Side-chain swaps in an antibody Fv modelled against an Azospirillum cupredoxin-like protein

The starting design is an antibody Fv of 231 residues, modelled with its heavy- and light-chain loops resting on surface loops of an EfeO-type cupredoxin-like domain-containing protein from Azospirillum. All structures and outcomes here are computed rather than measured, with the effect of each swap inferred from the predicted interface.

Target sequence, possibly one domain of the protein: MMSERGFAVGAAVLALWVGTAWAAEVVVEQQNKAFTPPSVTAQVGDTLTFTNGDLYTHNMFSGTLGHEFNLGGQNPGEKKSIRLTKAGTFEVECQIHPRMHLTVTVK

Starting design: VH: EVQLVQSGAEVKKPGESLKISCRGSGYSFTSYFVGWVRQMPGKGLEWMGIIYPEYGEARYSPSFQGQVTISADKSINTAYLQWSSLKASDTAMYYCARVDVDWSTFNEWSDYWGQGTLVTVSS VL: DIQMTQSPSSLSASVGDRVTITCRASQSIRSYLNWYQQKPGKTPKLLIYAASKLQSGVPSRFSGSGSGTDFTLTISSLQPEDFATYYCQQDFIPDKISFGQGTKVEIK

Predicted structure:
């Protein structure tokens, strides 16, 4: 006698809370004069890392109030990172290529 | 020799349009940015915005966004500053400058300046 | 916004004096700081870029130093032609480039 099935097997999606002691790394690649992905979401304490997949130098800066930074030049294949210390939404741009635009939302 | 030559002084009334020019010579015009700086009478220097003539797209300081248009015509090595509707508060000296960039750090500096264009707006 | 505060607002000094002008940023701008000279009725002239690099053709009596928030322009031996207003300028945030309010140097 095999009739002990009273419940449908549901996969519970366990929501992992970002904000543990570990800093997550959010990676954005620069390719074809664009940020990939063009928007990201992160948590306070995370690291935002930029990679350069183009054959020329890029720059990353933010002029958003309260989120100002400039990372200087980034050569092909080089990585540059910032630690995200404040919640909010800010824009990242390149001084040379004004159409390069990334939206970052930090929760 | 590097030169930036600006158009002559202007006397205008409120509500009129104006386009002033800055012509670069003695260098590769499309290899540098052109910046615009306002100096109100008796006041200091104010950064207005910048353009890279190779791409033709301008970047503005927040207080000038939507107030002026910066453009360039690289075929004649010329940058422009333009108002669609002048105000009396636009009375100032306007400088263009060649902006050089360090490709390693992306520091920017204005190494050569135009002679200035005096714009007077009065009713 | 990054605010640039110069000190002093004006000074008087004798020919041959060592003159020091300071510029303070409201937050770190690393070495993204330039110095300009403007003589009365004249266009601005670049003196120092990237905090400490001397522009070509500028006399060696001019020097720049500092990083982070505190920067200094020094004139080692003031000359009569150095009568001018001096401006610092940050380029750390390209959208929000800003100048200090200026320092007027008068010769006694």
């Amino acid at each position: 006698m095999m009739s002990e099935r009273g419940f449908a097997v549901g996969a519970a999606v366990l929501a992992l809370w970002v904000g543990t002691a570990w800093a997550a790394e959010v990676v954005v690649e620069q390719q074809n004069k664009a940020f990939t992905p063009p928007s990201v979401t992160a948590q306070v304490g995370d690291t935002l890392t930029f990679t350069n997949g183009d054959l020329y130098t890029h720059n990353m800066f933010s002029g958003t109030l309260g989120h100002e930074f400039n990372l200087g030049g980034q050569n092909p294949g080089e990585k540059k990172s910032i630690r995200l210390t404040k919640a909010g939404t800010f824009e990242v741009e390149c001084q040379i290529h004004p159409r390069m635009h990334l939206t970052v939302t930090v929760k | 020799e590097v030169q930036l030559v600006q158009s002559g002084a202007e006397v205008k009334k409120p509500g009129e349009s104006l386009k002033i020019s800055c012509r670069g010579s003695g260098y590769s015009f499309t290899s540098y940015f052109v910046g615009w700086v306002r100096q109100m009478p008796g006041k200091g220097l104010e950064w207005m915005g910048i353009i890279y003539p190779e791409y033709g797209e301008a970047r503005y300081s927040p207080s000038f966004q939507g107030q002026v248009t910066i453009s360039a015509d690289k075929s004649i090595n010329t940058a422009y500053l333009q108002w669609s509707s002048l105000k009396a508060s636009d009375t100032a000296m306007y400088y263009c400058a060649r902006v050089d960039v360090d490709w390693s750090t992306f520091n920017e500096w204005s190494d050569y300046w135009g002679q200035g264009t005096l714009v007077t707006v009065s009713s | 916004d990054i605010q640039m505060t110069q000190s002093p607002s004006s000074l008087s000094a004798s020919v041959g004096d060592r003159v020091t002008i300071t510029c303070r940023a409201s937050q770190s701008i690393r070495s993204y700081l330039n110095w300009y000279q403007q003589k009365p009725g004249k266009t601005p002239k670049l003196l120092i870029y990237a905090a400490s690099k001397l522009q070509s053709g500028v006399p060696s009596r001019f020097s720049g130093s500092g990083s982070g928030t505190d920067f200094t322009l020094t004139i080692s031996s003031l000359q009569p032609e150095d009568f001018a207003t001096y401006y610092c300028q940050q380029d750390f945030i390209p959208d929000k480039i800003s100048f200090g309010q200026g320092t007027k140097v008068e010769i006694k």

Binder residues carry the prefix H: (heavy) or L: (light), and target residues carry none. Numbering runs sequentially along each chain instead of following an antibody scheme. Each mutant is compared with the parent, the best design up to that point.

At the start, H:Phe33, H:Tyr52 and H:Trp103 gather around Ile96. H:Phe106 lies against Thr57, His58, Asn59, Gly73, Gln95 and Ile96, and both its backbone and H:Glu108 hydrogen-bond to Gln95. Salt bridges join H:Glu57 to Arg99 and H:Arg59 to Glu93. The light chain, mainly through CDR-L3, covers Phe61 and the stretch from Glu68 to Asn70.

1. H:Tyr52Met/H:Phe106Ile is disfavored by the calculation. The mutant has no reliable pose, so its new contacts are unknown. It gives up the CDR-H2 ring on Ile96 and the CDR-H3 ring that reaches from Thr57 to Ile96. Flexible methionine and branched isoleucine may be poor substitutes for flat aromatic faces, but either swap could be responsible.

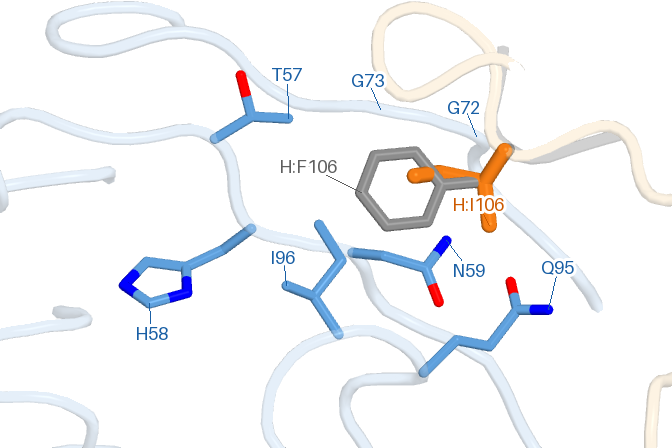
H:Phe106Ile beside Thr57, His58, Asn59, Gly72, Gly73, Gln95 and Ile96, with the old side chain gray, the new one orange and target residues blue. Only one of the repeated predictions is pictured each time, with dashes for its possible hydrogen bonds; only those that persist from model to model count as bonds in the text.

2. For H:Phe29Leu/H:Phe33Leu/L:Pro94Ile, the calculation disfavors the mutant and settles on no clear binding mode. In the parent, H:Phe33 touches Ile96 and L:Pro94 sits against Phe61 and Gln95, while H:Phe29 has no lasting target contact. Removing proline could loosen CDR-L3, and a smaller residue at H:29 could disturb CDR-H1 from within. The effects cannot be separated.

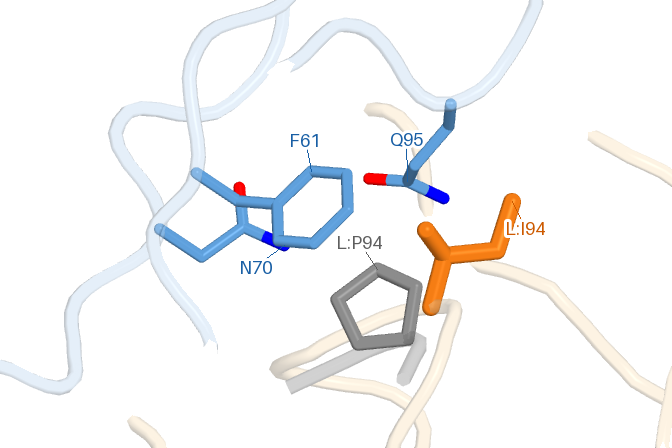
L:Pro94Ile with Phe61, Asn70 and Gln95, the mutant overlaid on the parent's pose.

3. H:Phe33Ile leaves the calculation essentially indifferent. Isoleucine loses the contact with Ile96 and only grazes Gln95, and the backbone hydrogen bond between H:Ser104 and Gly73 disappears. Meanwhile H:Tyr52 reaches Gln95, and H:Tyr55 gains packing on Pro98 and a backbone hydrogen bond to Arg99. The ring at H:33 thus seems dispensable, perhaps because CDR-H2 compensates. The parent is retained.

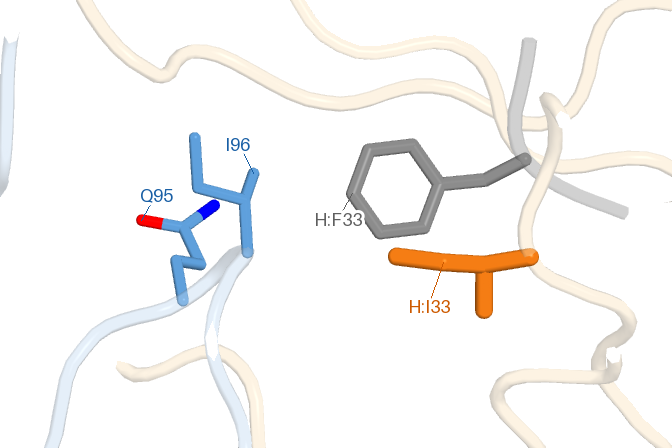
H:Phe33Ile next to Gln95 and Ile96.

4. The calculation disfavors H:Glu57Gln/H:Ser104Arg/L:Tyr32Ile. No dependable pose emerges. Neutral glutamine cannot reproduce the salt bridge from H:Glu57 to Arg99, arginine adds bulk where H:Ser104 meets the Gly73 backbone, and isoleucine replaces the ring lying on Asn70. Each is a plausible cost, though none is tested alone.

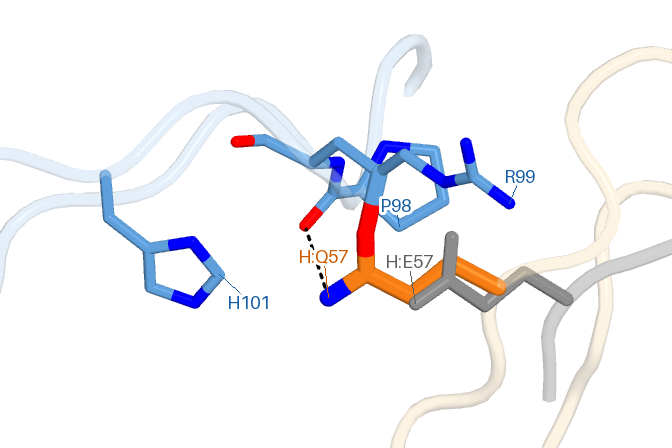
H:Glu57Gln near Pro98, Arg99 and His101.

5. H:Phe106His is disfavored by the calculation. This swap alone is enough to leave the Fv without a well-defined pose. Histidine keeps a flat ring but is smaller and more polar, so it probably covers the surface between Asn59, Gly73 and Ile96 less well and is harder to bury. The result points to a need for a sizeable nonpolar side chain here.

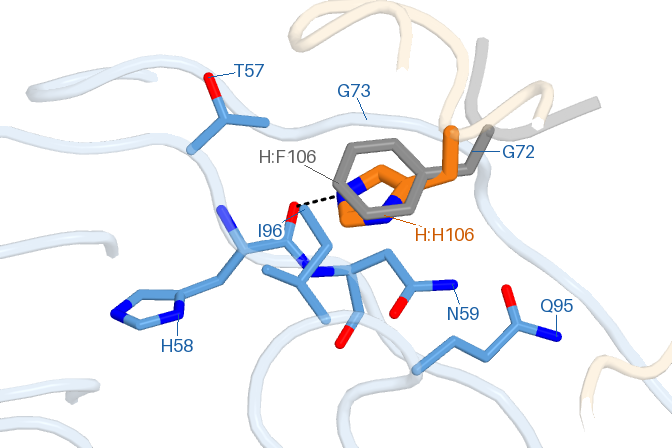
H:Phe106His among Thr57, His58, Asn59, Gly72, Gly73, Gln95 and Ile96.

6. With H:Glu57Ser/H:Phe106Tyr/L:Pro94Glu, the mutant is disfavored by the calculation. Its placement is uncertain. Serine removes the charge paired with Arg99, tyrosine adds a hydroxyl to a closely surrounded ring, and glutamate puts a charge where proline meets Phe61. The H:106 site may fit phenylalanine quite specifically, but the other swaps prevent a verdict on tyrosine.

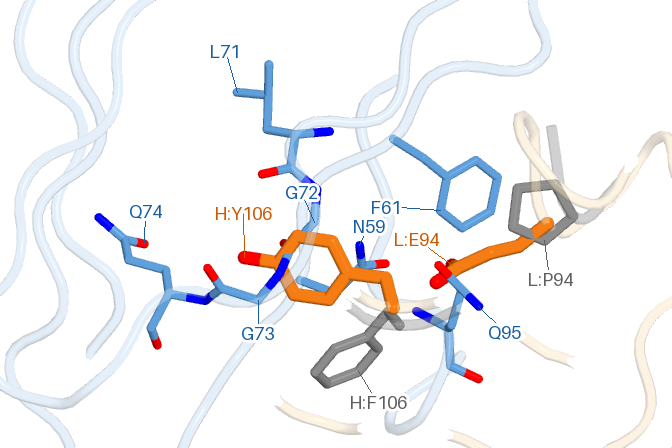
H:Phe106Tyr/L:Pro94Glu, superposed on the parent's pose, with Asn59, Phe61, Leu71, Gly72, Gly73, Gln74 and Gln95.

7. L:Gln27Ile/L:Lys96Val is neither favored nor disfavored by the calculation. Isoleucine packs against Glu68, which glutamine only brushes, while valine loses the lysine's hydrogen bond to the Gly63 backbone and makes no stable contact. The changes may cancel, or both may matter little. Neither is kept.

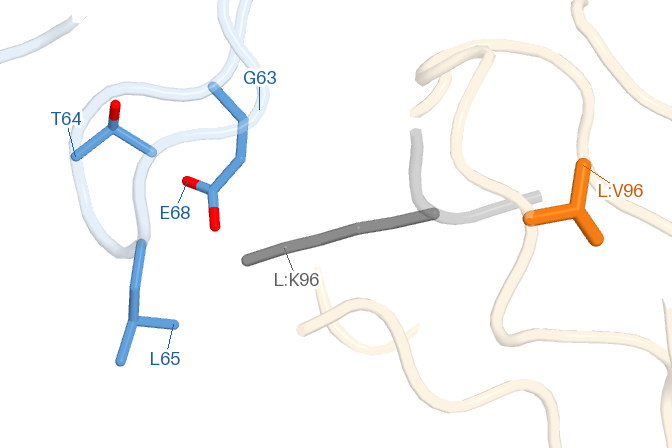
L:Lys96Val near Gly63, Thr64, Leu65 and Glu68.

8. H:Phe33Arg/L:Phe92Tyr/L:Asp95Ser is favored by the calculation. H:Arg33 trades packing on Ile96 for a hydrogen bond to the Gln95 backbone. L:Tyr92 preserves the contacts with Phe69 and Asn70 and adds a hydrogen bond to the Asn70 backbone. L:Ser95 stays on Phe61 without placing a negative charge beside Glu93. Elsewhere, H:Tyr55 engages Pro98 and Arg99, H:Arg59 bonds to the Pro98 backbone, and H:Ser104 loses its bond to Gly73. Better polar pairing and less repulsion are likely reasons, although no single swap can be credited. All three pass into the new parent.

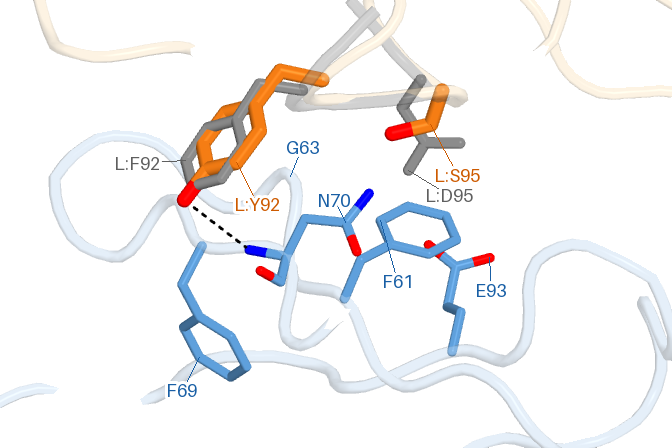
L:Phe92Tyr/L:Asp95Ser with Phe61, Gly63, Phe69, Asn70 and Glu93.

9. The calculation favors H:Trp103Tyr/L:Arg30Lys. Both swaps preserve their contacts: tyrosine rests on Ile96 as tryptophan does, and lysine takes over arginine's hydrogen bond to the Asn70 backbone. The visible gain is that H:Tyr52 packs on Ile96, possibly because the smaller ring at H:103 leaves it room. Both are carried forward.

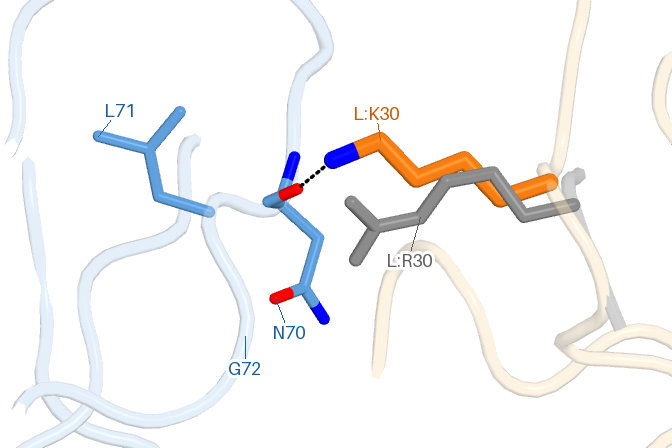
L:Arg30Lys beside Asn70, Leu71 and Gly72.

10. H:Glu108Ser is strongly favored by the calculation. Serine hydrogen-bonds to Gln95 just as glutamate does, and H:Phe106 even loses its packing against that residue, so the contacts do not explain the large gain. One possibility is that a small neutral hydroxyl satisfies Gln95 without the cost of partly burying a carboxylate. This mutant becomes the parent.

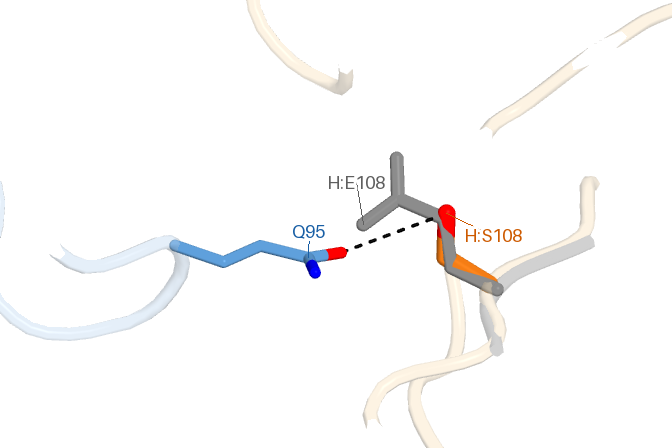
H:Glu108Ser next to Gln95.

11. H:Arg33Met/H:Tyr52Thr/L:Tyr32Val is strongly disfavored by the calculation. The mutant cannot be placed with confidence. In the parent, H:Arg33 and H:Tyr52 both hydrogen-bond to Gln95 and pack against it, and the tyrosine also covers Ile96 and Pro98. Methionine lacks arginine's donors, and threonine lacks tyrosine's reach. L:Tyr32 only skims Asn70 and Gly72, so the heavy-chain swaps are the likelier cause. Of these, H:Tyr52Thr is the more suspect, since the starting design tolerates nonpolar isoleucine at H:33.

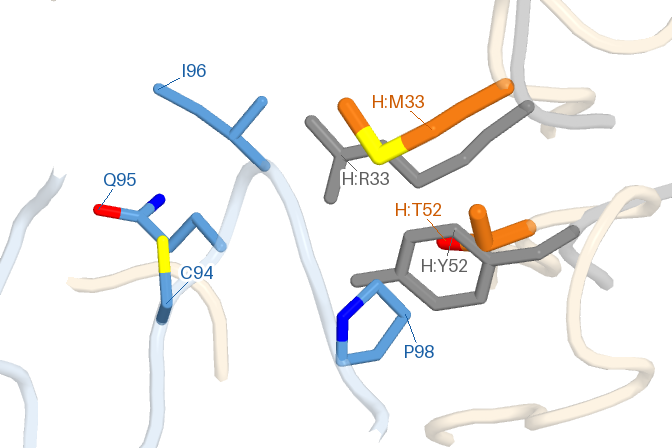
H:Tyr52Thr/H:Arg33Met around Cys94, Gln95, Ile96 and Pro98.

12. The calculation disfavors L:Tyr92Phe/L:Ser95Glu. Phenylalanine keeps the packing on Phe69 and Asn70 but lacks the hydroxyl's bond to the Asn70 backbone. Glutamate still touches Phe61 but brings a negative charge back beside Glu93, and L:Ile93 loses contact with Phe69. This roughly reverses the light-chain swaps of mutant 8, supporting their joint value without showing which matters more.

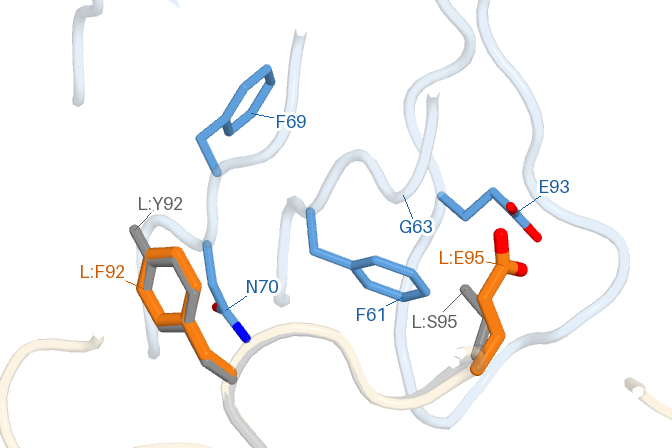
L:Tyr92Phe/L:Ser95Glu with Phe61, Gly63, Phe69, Asn70 and Glu93.

13. On its own, L:Tyr92Met is disfavored by the calculation. Methionine retains the hydrogen bond from its own backbone to Asn70, but loses the packing on Phe69 and Asn70 along with the side-chain hydrogen bond. L:Ile93 also leaves Phe69. New contacts from H:Phe106 to Gln95 and from L:Tyr32 to Asn70 evidently fall short of compensating. The site appears to suit a ring, probably best with a hydroxyl.

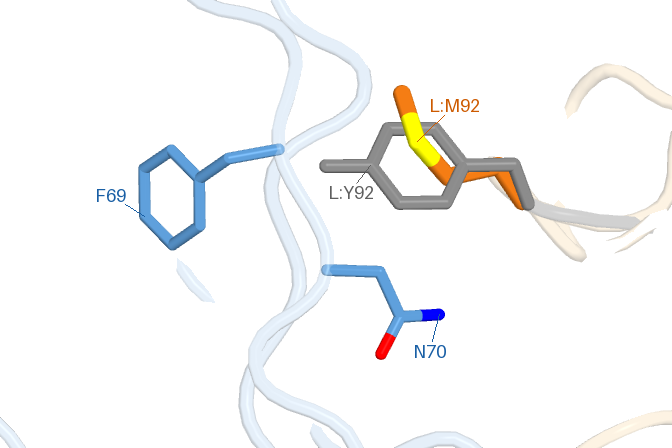
L:Tyr92Met beside Phe69 and Asn70.

14. For H:Gly56Asp/L:Ile97Tyr, the mutant is favored by the calculation. Neither original residue has a persistent target contact. Aspartate makes none either, and tyrosine only just reaches Gln95. H:Tyr55 loses its backbone bond to Arg99, and H:Glu57 its packing on Pro98. The contacts leave the gain unexplained, though an effect on loop shape is conceivable. Both swaps join the parent.

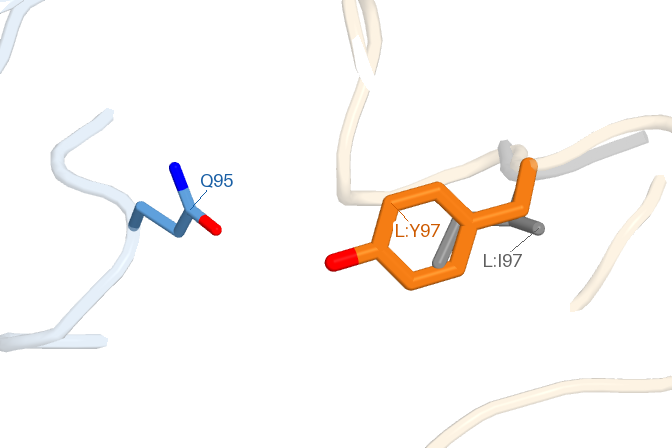
L:Ile97Tyr near Gln95.

15. H:Tyr103Trp/H:Ser104Asp is disfavored by the calculation. Tryptophan still rests on Ile96, and aspartate, like serine, makes only glancing contact with Thr57 and Gly73. H:Tyr52, however, loses the packing on Ile96 that appears in mutant 9. This fits the idea that the larger ring crowds it out, although the added charge may contribute. The parent stands.

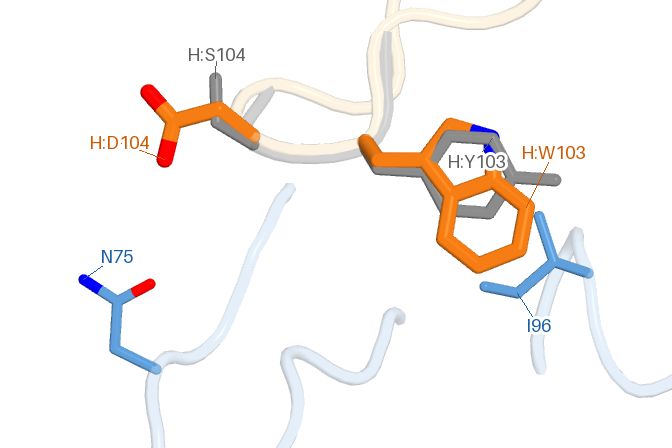
H:Tyr103Trp/H:Ser104Asp with Asn75 and Ile96.

The best design overall is mutant 14, which carries H:Phe33Arg/H:Gly56Asp/H:Trp103Tyr/H:Glu108Ser and L:Arg30Lys/L:Phe92Tyr/L:Asp95Ser/L:Ile97Tyr. The calculation strongly favors it over the start and predicts its interface with confidence, but whether it really binds is unknown.

Final design: VH: EVQLVQSGAEVKKPGESLKISCRGSGYSFTSYRVGWVRQMPGKGLEWMGIIYPEYDEARYSPSFQGQVTISADKSINTAYLQWSSLKASDTAMYYCARVDVDYSTFNSWSDYWGQGTLVTVSS VL: DIQMTQSPSSLSASVGDRVTITCRASQSIKSYLNWYQQKPGKTPKLLIYAASKLQSGVPSRFSGSGSGTDFTLTISSLQPEDFATYYCQQDYIPSKYSFGQGTKVEIK

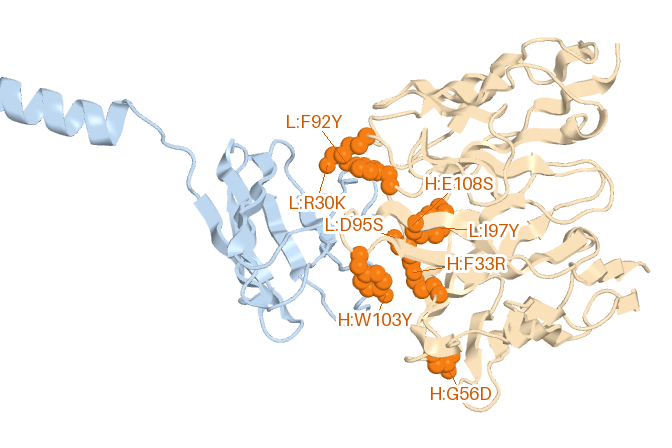
The whole final complex, with the target pale blue, the binder pale orange and side chains that differ from the start as orange spheres.

The predictions favor a binder that surrounds Gln95 with hydrogen-bonding partners and Ile96 with aromatic rings. Gln95 is met by H:Arg33, H:Tyr52, the backbone of H:Phe106 and a small neutral hydroxyl at H:108, the clearest single improvement. Ile96 is covered by H:Tyr52, H:Phe106 and H:103, where tyrosine seems preferable to tryptophan. On the light-chain side, Phe69 and Asn70 suit a ring with a hydrogen-bond donor at L:92, and Phe61 is met by L:Pro94 and an uncharged L:Ser95. The final model also keeps opposite charges paired, H:Glu57 with Arg99 and H:Arg59 with Glu93, though neither pair is tested alone.

The predictions argue most directly against histidine at H:106, glutamate at H:108 and methionine at L:92. On the weaker evidence of combined swaps, they also discourage an acid at L:95 near Glu93, other replacements of H:Phe106, and the loss of H:Tyr52, H:Glu57 or L:Pro94.